# Reshaping a minibinder against a phosphoribosyltransferase domain

An aspartate in one of the target's loops stood out at this binding site: a serine, an asparagine and the backbone of the starting binder all formed hydrogen bonds with it. The target was a phosphoribosyltransferase domain-containing protein from Candidatus Cloacimonadota, and its partner was a 67-residue minibinder. All structures and binding outcomes here were computed, and none was measured.

Target sequence: MSEVKKIRYSYDQIHELVKTMAQKITKTGNKIDFIVSIATGGWIPARILRTFLPHSADPPLPLFSIGIVNYDSRDKLLSETLSVQELPANLDIKGKNILLVDEVADSGGTFVKAVEYILSKEPKTLHTAVLHLKDQSVFKPDFVGEFAGNNWIVYPWDAK

Starting binder: MTRDEAIAIALEAARAAGRENVDDLAVSIGVLDGDDVINVYVRDNDDGTLTQYSVYADRVEANELSR

Predicted starting complex, target first:
Amino acid sequence: MSEVKKIRYSYDQIHELVKTMAQKITKTGNKIDFIVSIATGGWIPARILRTFLPHSADPPLPLFSIGIVNYDSRDKLLSETLSVQELPANLDIKGKNILLVDEVADSGGTFVKAVEYILSKEPKTLHTAVLHLKDQSVFKPDFVGEFAGNNWIVYPWDAK
Amino acid sequence: MTRDEAIAIALEAARAAGRENVDDLAVSIGVLDGDDVINVYVRDNDDGTLTQYSVYADRVEANELSR
């Protein structure tokens, strides 16, 4: 049916996309205590989000990272989570408002594992944001920068 | 719609699906495809199932994330 398109983004385009997404998040009035990025693709989007989310923050919103290794096996997706980098052991997110960020939700499996991990720490709220959402994703984020359909996205940090 | 109202709708949907021992774990307010949505994460304490309930003004949708 439709051909798969490769769509390339510049850093300037990503910056503007994240700014727009931050405006959507801000309009909901959601309180955010911590930003958690999913390594490694979520690092730059989360860093830009921090710039735009706190209008007058001093200090800035804390930004932490987690890493999730997720195999493409259905059994491993449902029964196994590997985290290369957990939240700091002394960080208490219980009762806190968390914004979880990645660059793309392709299968959605990384988000499922990350959500399970964060929920096990008993936050008050958990909001999720992604720059691009693919059609096949089993996870539905709260905020999406752009819907990607079945397109192949080339981010500037991956471009050669 | 308030967060408390969305939580109640999600828990009722879980019970209608036969999940009687459930807890809401977290809630979020988002905008998906132009529609305001309140997502409620519900755990079935009997089997550990985690479900995302997306509560819209006119409907609720269930998405089982893990079993």
């Amino acid at each position: 049916m439709s051909e798969v398109k490769k769509i390339r983004y510049s850093y300037d385009q990503i910056h503007e996309l994240v700014k727009t997404m931050a405006q959507k998040i801000t309009k909901t009035g959601n309180k955010i205590d911590f930003i958690v990025s999913i390594a490694t693709g979520g690092w730059i989007p989360a860093r830009i989000l921090r710039t735009f989310l706190p209008h007058s923050a001093d200090p800035p919103l804390p930004l932490f990272s987690i890493g999730i290794v997720n195999y493409d096996s259905r059994d491993k997706l449902l029964s196994e989570t590997l985290s290369v980098q957990e939240l700091p052991a002394n960080l208490d997110i219980k009762g806190k408002n968390i914004l979880l960020v990645d660059e793309v939700a392709d299968s959605g499996g990384t988000f499922v594992k990350a959500v399970e991990y964060i929920l096990s720490k008993e936050p008050k709220t958990l909001h999720t944001a992604v720059l691009h959402l693919k059609d096949q994703s089993v996870f539905k984020p709260d905020f999406v920068g752009e819907f990607a359909g079945n397109n192949w996205i080339v981010y500037p940090w991956d471009a050669k | 719609m308030t967060r408390d109202e969305a939580i109640a709708i999600a828990l009722e949907a879980a019970r209608a699906a036969g999940r009687e021992n459930v807890d809401d774990l977290a809630v979020s307010i988002g905008v998906l495809d132009g529609d305001d949505v309140i997502n409620v994460y519900v755990r079935d304490n009997d089997d550990g199932t985690l479900t995302q309930y997306s509560v819209y003004a006119d409907r609720v949708e269930a998405n089982e994330l893990s079993r």

That aspartate was Asp142. The binder's first strand ran beside target Leu126, while its side chains reached a target helix carrying Val112, Val115, Glu116 and Leu119, and loops carrying Phe139, Lys140 and Phe147. Each mutant was made from the running best, initially the starting binder, and compared with it.

## D33R and N63E

Given D33R and N63E, the mutant was expected to bind about as well as the starting binder. In a binder loop, Arg33 kept the aspartate's contact with target Phe147 and added a salt bridge to target Asp135. On strand 5, Glu63 rested against target Val138 but lost the asparagine's hydrogen bond to its backbone. Gain and loss may have cancelled, and neither mutation was kept.

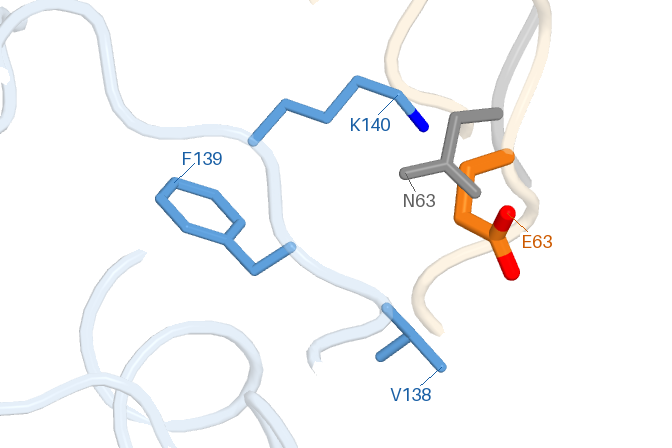
N63E beside target Val138, Phe139 and Lys140, with the old side chain gray, the new one orange and target residues blue. In every panel, a dashed line is a polar contact in that particular model; only those that persist from model to model count as bonds in the text.

## N63E and S66R

With N63E and S66R, predicted binding dropped. Glu63 again lacked the bond to target Val138. Farther along strand 5, Ser66 had hydrogen-bonded to target Glu116, whereas arginine only grazed target Val112. Binder Leu50 and Arg67 picked up Glu116, the latter through a salt bridge, but apparently could not compensate.

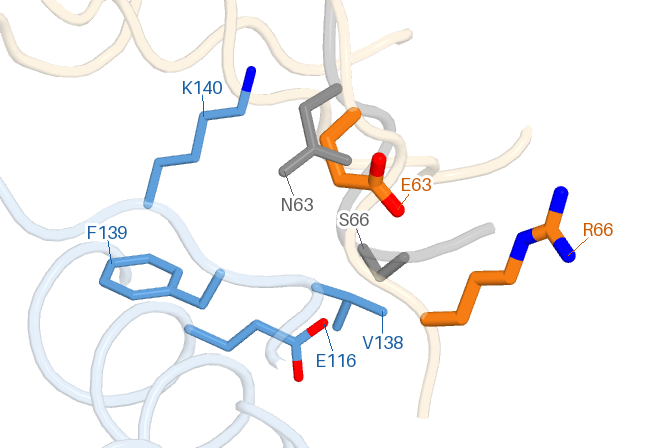
N63E and S66R with target Glu116, Val138, Phe139 and Lys140.

## A26L and V31F

Once A26L and V31F were in place, binding was expected to decrease. On strand 1, Leu26 settled against target Leu119, Thr125 and Leu126, a surface alanine had only skimmed. On strand 2, Phe31 kept the backbone bond to target Asp142 and reached target Lys24 and Phe143. However, binder Leu25 and Leu50 both left target Leu119, and binder Asn63 lost its hydrogen bond. The added bulk may have displaced useful neighbors.

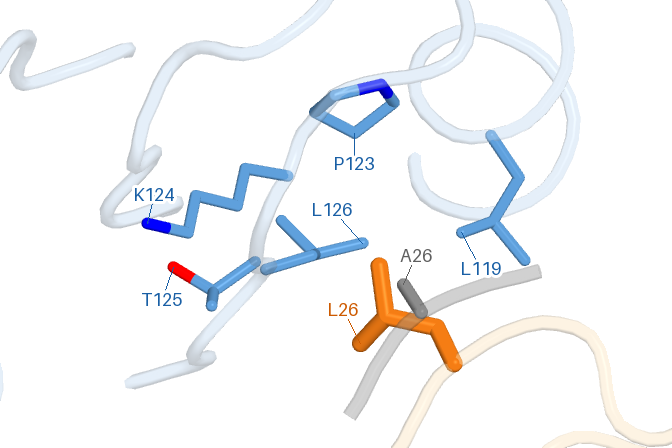
A26L among target Leu119, Pro123, Lys124, Thr125 and Leu126.

## Q52E and L65V

Bearing Q52E and L65V, the binder was predicted to bind far less strongly, and it could not be placed reliably on the target. Its Gln52, on strand 4, had hydrogen-bonded to the backbone of target Lys140, while its Leu65, on strand 5, had touched target Val112 and Phe139. Glutamate lacks glutamine's hydrogen-bond donor and valine has less reach than leucine, so either could have been responsible.

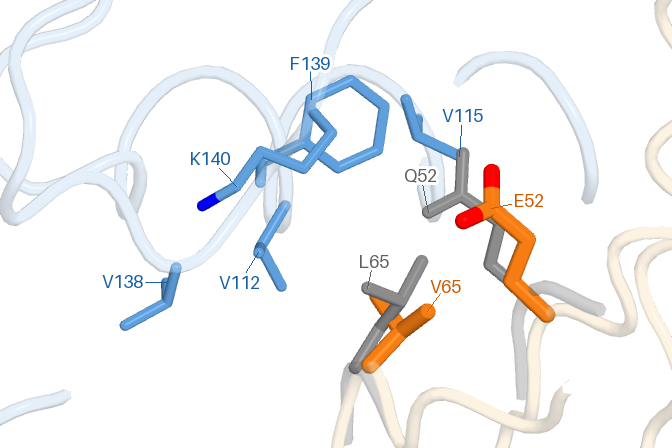
L65V and Q52E with target Val112, Val115, Phe139 and Lys140.

## L50Y and L65Q

Following L50Y and L65Q, modelled binding was worse than for the running best. On strand 4, Tyr50 kept leucine's contact with target Leu119, spread onto Val115 and Glu116 of the same helix, and bonded to the backbone of target Val112. But Gln65 lost target Phe139 and only brushed Val112, and binder Asn63 and Ser66 lost their hydrogen bonds. A polar amide may suit this greasy patch poorly.

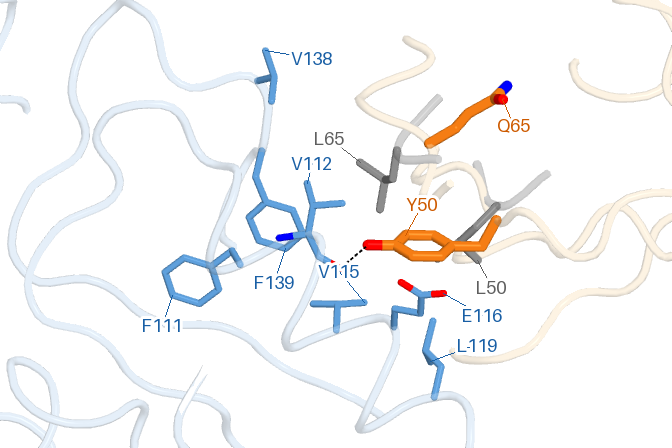
L50Y and L65Q with target Val112, Val115, Glu116, Leu119 and Phe139.

## L25A and Q52N

Given L25A and Q52N, the mutant was expected to fall far short of the running best, and no dependable bound arrangement emerged. Both mutations shortened a side chain. Alanine on strand 1 probably could not reach target Leu119 as Leu25 had, and asparagine may have held its amide too far from the backbone of target Lys140.

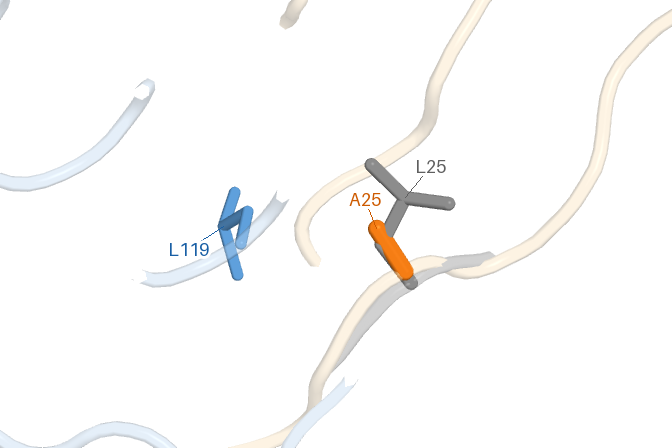
L25A beside target Leu119.

## Y41H and L65H

With Y41H and L65H, predicted binding dropped sharply, leaving the binder's position uncertain. Its Tyr41, on strand 3, had lain against target Val115 and Leu119, and its Leu65 against target Val112 and Phe139. Histidine's compact, polar ring was plausibly a poor cover for these hydrophobic surfaces, though the two mutations could not be judged separately.

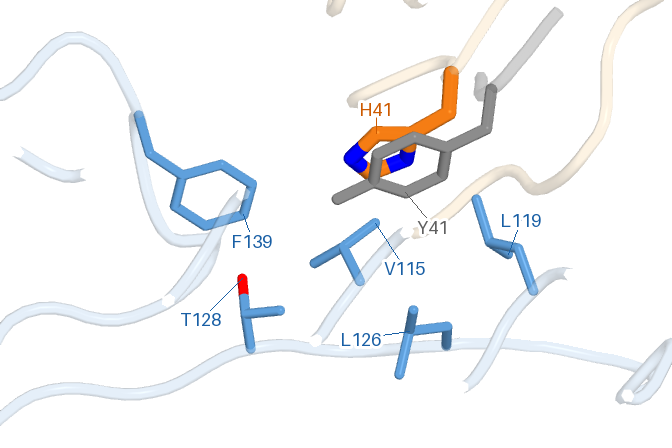
Y41H with target Val115, Leu119, Leu126, Thr128 and Phe139.

## Q52N and L65G

Once Q52N and L65G were introduced, binding was expected to decrease greatly, and the modelled complex was too uncertain to interpret. Glycine removed the side chain that had met target Val112 and Phe139, and it also tends to destabilize strands. Asparagine again shortened the reach toward target Lys140.

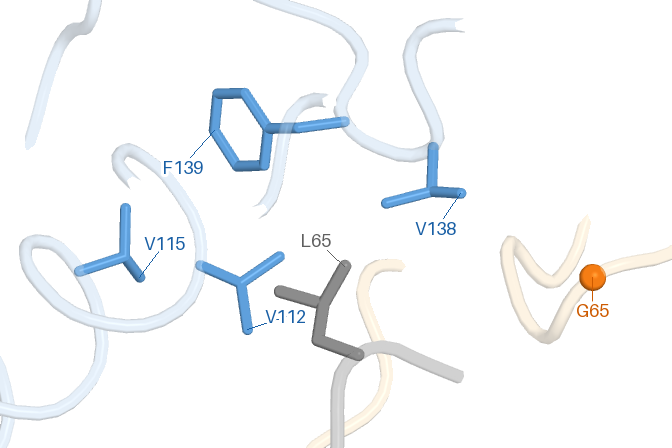
L65G, with the mutant laid onto the earlier design's pose, near target Val112, Val115, Val138 and Phe139.

## L32W and N39I

Bearing L32W and N39I, the binder was predicted to bind with roughly unchanged strength. On strand 2, Trp32 kept leucine's contacts with target Lys140 and Phe147 and extended to target Leu133. On strand 3, Ile39 touched target Asp142 without asparagine's hydrogen bond, and binder Val31 lost its backbone bond to that aspartate. Broader packing may have offset the polar losses. The starting binder remained the running best.

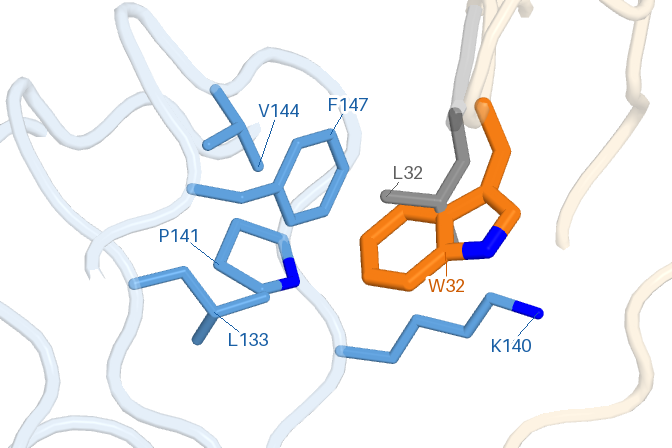
L32W among target Leu133, Lys140, Pro141, Val144 and Phe147.

## Y41N and N63W

Following Y41N and N63W, modelled binding was far worse, with no trustworthy placement of the binder. Asn41 removed the ring that had covered target Val115 and Leu119, while Trp63 put a bulky ring where a small amide had bonded to target Val138. Lost packing, crowding or both could explain the result.

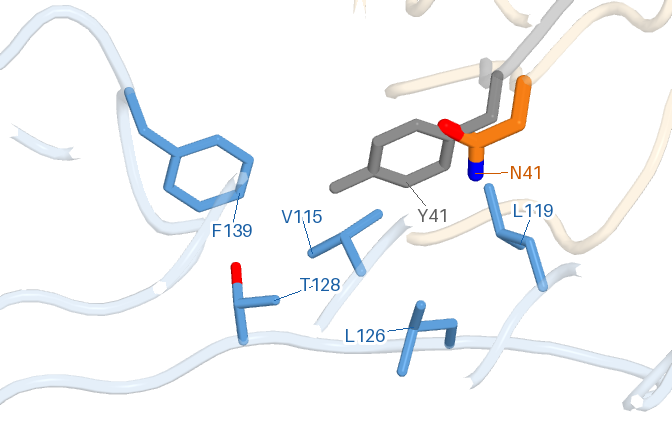
Y41N with target Val115, Leu119, Leu126, Thr128 and Phe139.

## V37L and N63T

Given V37L and N63T, the mutant was expected to surpass the running best. On strand 3, Leu37 lightly touched target Pro141 and Asp142, where valine had made no lasting contact. Thr63 kept the hydrogen bond to target Val138 and also nestled against it, as its hydroxyl and methyl groups allow.

Binder Asn39 gained a bond to the backbone of target Lys140, and binder Leu50 and Gln52 reached target Glu116 and Phe139, respectively. These gains apparently outweighed binder Leu65 leaving Phe139 and binder Ser66 losing its bond to Glu116. Both mutations were carried forward.

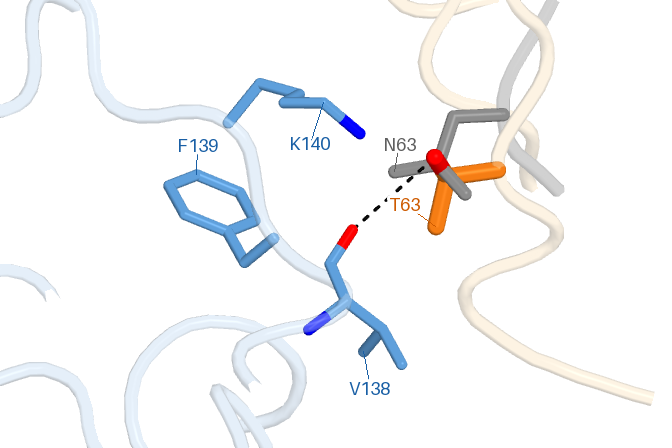
N63T beside target Val138, Phe139 and Lys140.

## V27H and E64R

With V27H and E64R, predicted binding rose. In the running best, Val27 on strand 1 had only skimmed target Thr125 and Leu126. Histidine lay against Thr125 and made the backbone bond to Leu126 seen in the starting binder, perhaps steadying the strand pairing. Neither glutamate nor arginine at position 64, on strand 5, made steady target contact, although an indirect contribution remained possible. Both mutations were kept.

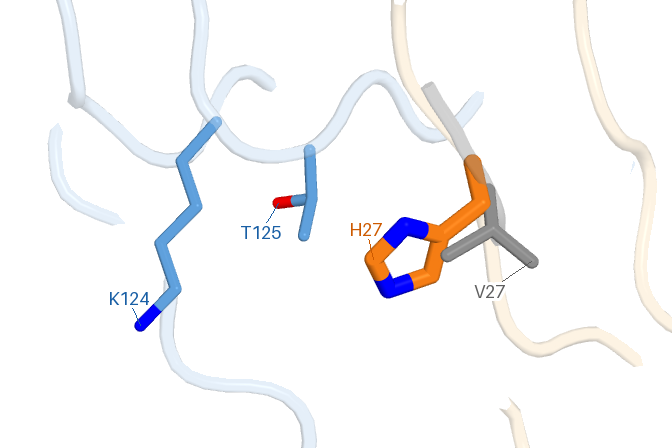
V27H beside target Lys124 and Thr125.

## D24E and L32F

Once D24E and L32F were added, binding was expected to increase. Binder Phe32 retained leucine's contacts with target Lys140, Val144 and Phe147 and, like tryptophan earlier, reached target Leu133. An aromatic ring may fill this largely hydrophobic patch more fully. Position 24, on strand 1, had no lasting target contact before or after, but its effect was not isolated. This mutant became the running best.

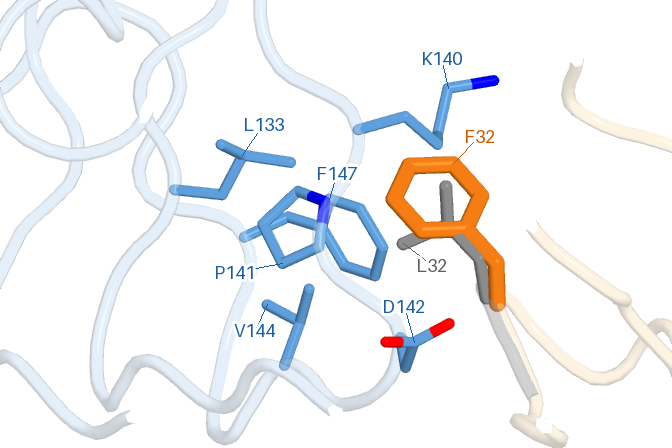
L32F among target Leu133, Lys140, Val144 and Phe147.

## L25M and S28K

Bearing L25M and S28K, the binder was predicted to bind far less strongly. Its Met25 still met target Leu119. In the binder loop, Lys28 touched target His127 and Asp142 but traded serine's hydrogen bond to Asp142 for one to the backbone of target Leu126. Binder His27 lost its hold on target Thr125 and Leu126, and binder Phe32 left target Lys140. The long lysine may have disrupted the strand pairing.

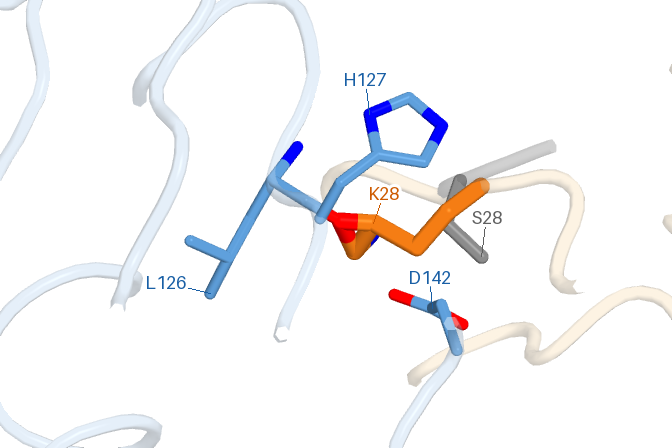
S28K with target Leu126, His127 and Asp142.

## D33V and Q52K

Following D33V and Q52K, modelled binding was much worse. Binder Val33 preserved the contact with target Phe147. Lys52 still bonded to the backbone of target Lys140 but lost glutamine's snug fit against that residue and target Phe139. Hydrogen bonds from binder Asn39 and Tyr56 to Lys140 vanished, as did the one from binder Ile29 to target His127. A new positive charge near Lys140 may have unsettled this network.

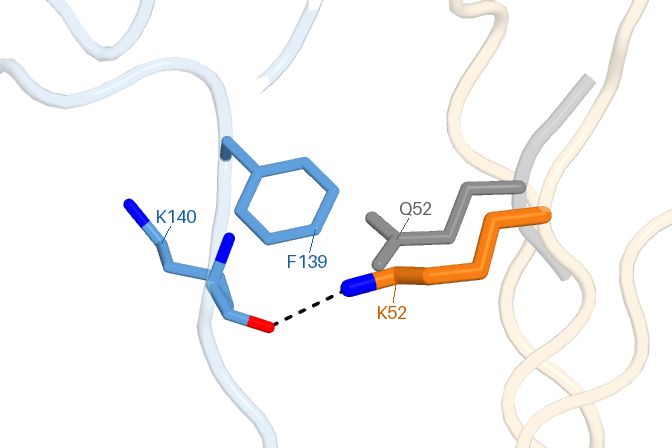
Q52K beside target Phe139 and Lys140.

## D33K and Y56R

Given D33K and Y56R, the mutant was expected to fall short of the running best. Binder Lys33 stayed against target Phe147. On strand 4, Tyr56 had hydrogen-bonded to target Lys140, whereas arginine found no steady partner, plausibly because it cannot accept a bond from lysine and carries the same charge. Binder Leu25 and Gln52 also lost packing against target Leu119 and Lys140, respectively.

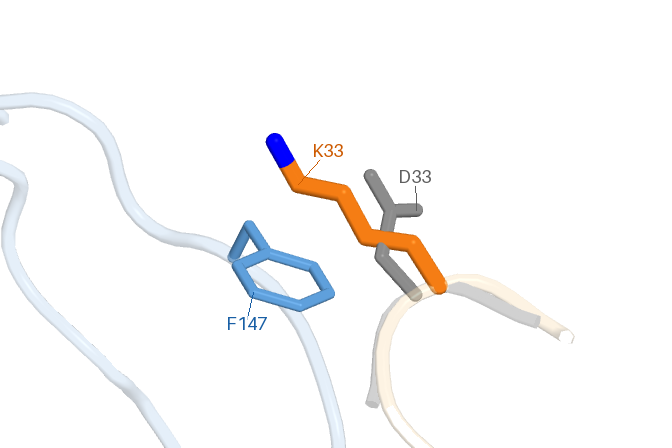
D33K beside target Phe147.

## L25K and S28K

With L25K and S28K, predicted binding dropped steeply, and the binder shifted on the target. Its Lys25 gave up leucine's contact with target Leu119, while its Lys28 left target His127 and Asp142 for target Lys124. Backbone bonds from binder His27 to target Leu126 and from binder Ile29 to target Asn30 disappeared. Both S28K mutants thus lost the strand pairing, casting suspicion on that lysine, although both also altered Leu25.

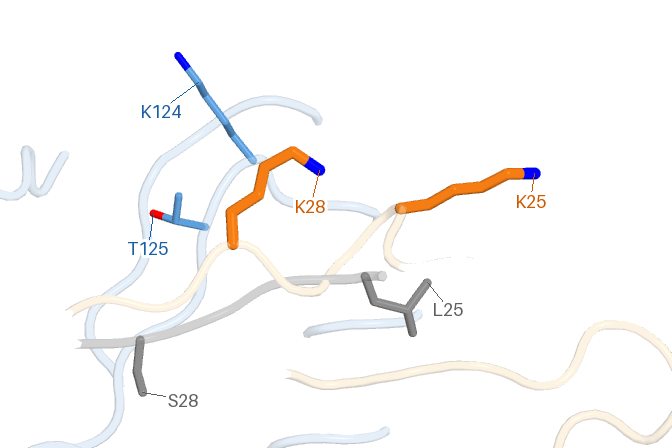
S28K and L25K, with the old binder laid onto the new pose, near target Lys124 and Thr125.

## H27L and V31I

Once H27L and V31I were made, binding was expected to decrease greatly. Both binder positions kept their backbone bonds, but Leu27 lost histidine's contact with target Thr125, while Ile31 gained one with target Thr28. Binder Ile29 lost its bond to target His127, and binder Gln52 its packing against target Lys140. These modest changes did not fully explain so large a drop.

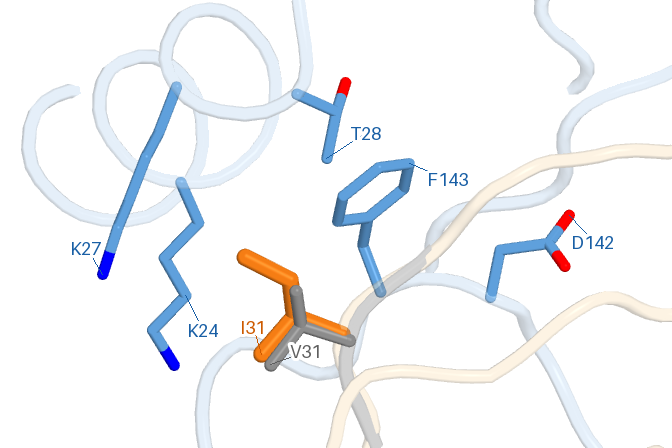
V31I among target Lys24, Lys27, Thr28, Asp142 and Phe143.

## D33F and L50F

Bearing D33F and L50F, the binder was predicted to bind far more weakly. Its Phe50 met target Glu116 and Leu119, as leucine had. Its Phe33 spread beyond target Phe147 onto Leu133 and Val144, while neighboring Phe32 lost Phe147, suggesting that the rings competed for one patch. Binder Ile29 again lost its bond to target His127, and binder Gln52 its packing against target Lys140.

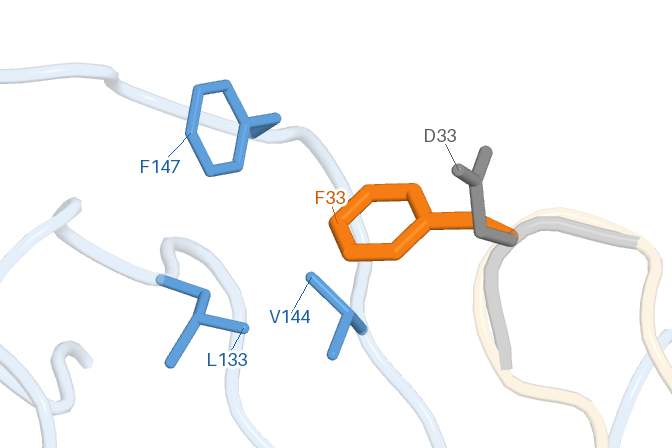
D33F with target Leu133, Val144 and Phe147.

## The final design

The overall best carried D24E, V27H, L32F, V37L, N63T and E64R. It was predicted to bind far better than the starting binder, with a confidently modelled interface.

Final sequence: MTRDEAIAIALEAARAAGRENVDELAHSIGVFDGDDLINVYVRDNDDGTLTQYSVYADRVEATRLSR

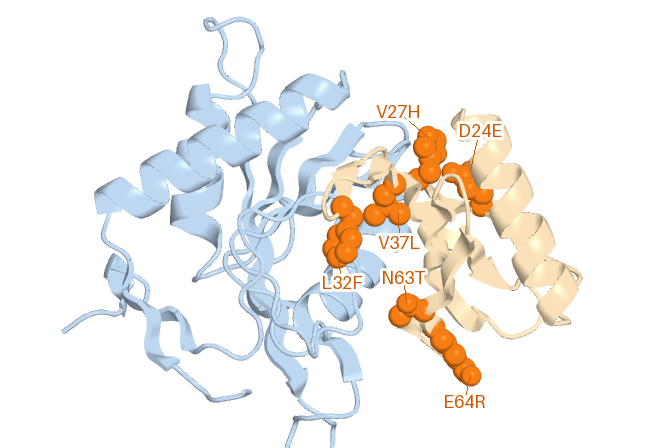
The whole final complex, with the target pale blue, the binder pale orange and side chains that differ from the start as orange spheres.

## What this target wants

Because mutations came in pairs, preferences at single positions are inferences. Along the target's Thr125 to His127 strand, the predictions favored intact backbone bonds from binder His27 and Ile29, with a small Ser28 between them bonding to target Asp142. Against the target helix, they favored hydrophobic cover from binder Leu25, Tyr41, Leu50 and Leu65. For target Leu133, Val144 and Phe147, they favored an aromatic ring at binder position 32.

Around the target's Val138 to Asp142 loop, the favored design offered hydrogen bonds from Asn39, Gln52 and Tyr56 and a salt bridge from Glu61, with Leu37 and Thr63 alongside.

The predictions disfavored mutants that shrank the helix-facing side chains or made them more polar, replaced binder Gln52, put positive charges at binder positions 28 or 56, or crowded binder Phe32 with a second ring. Extra bulk tended to be favored only when the hydrogen bonds to the target's backbone survived.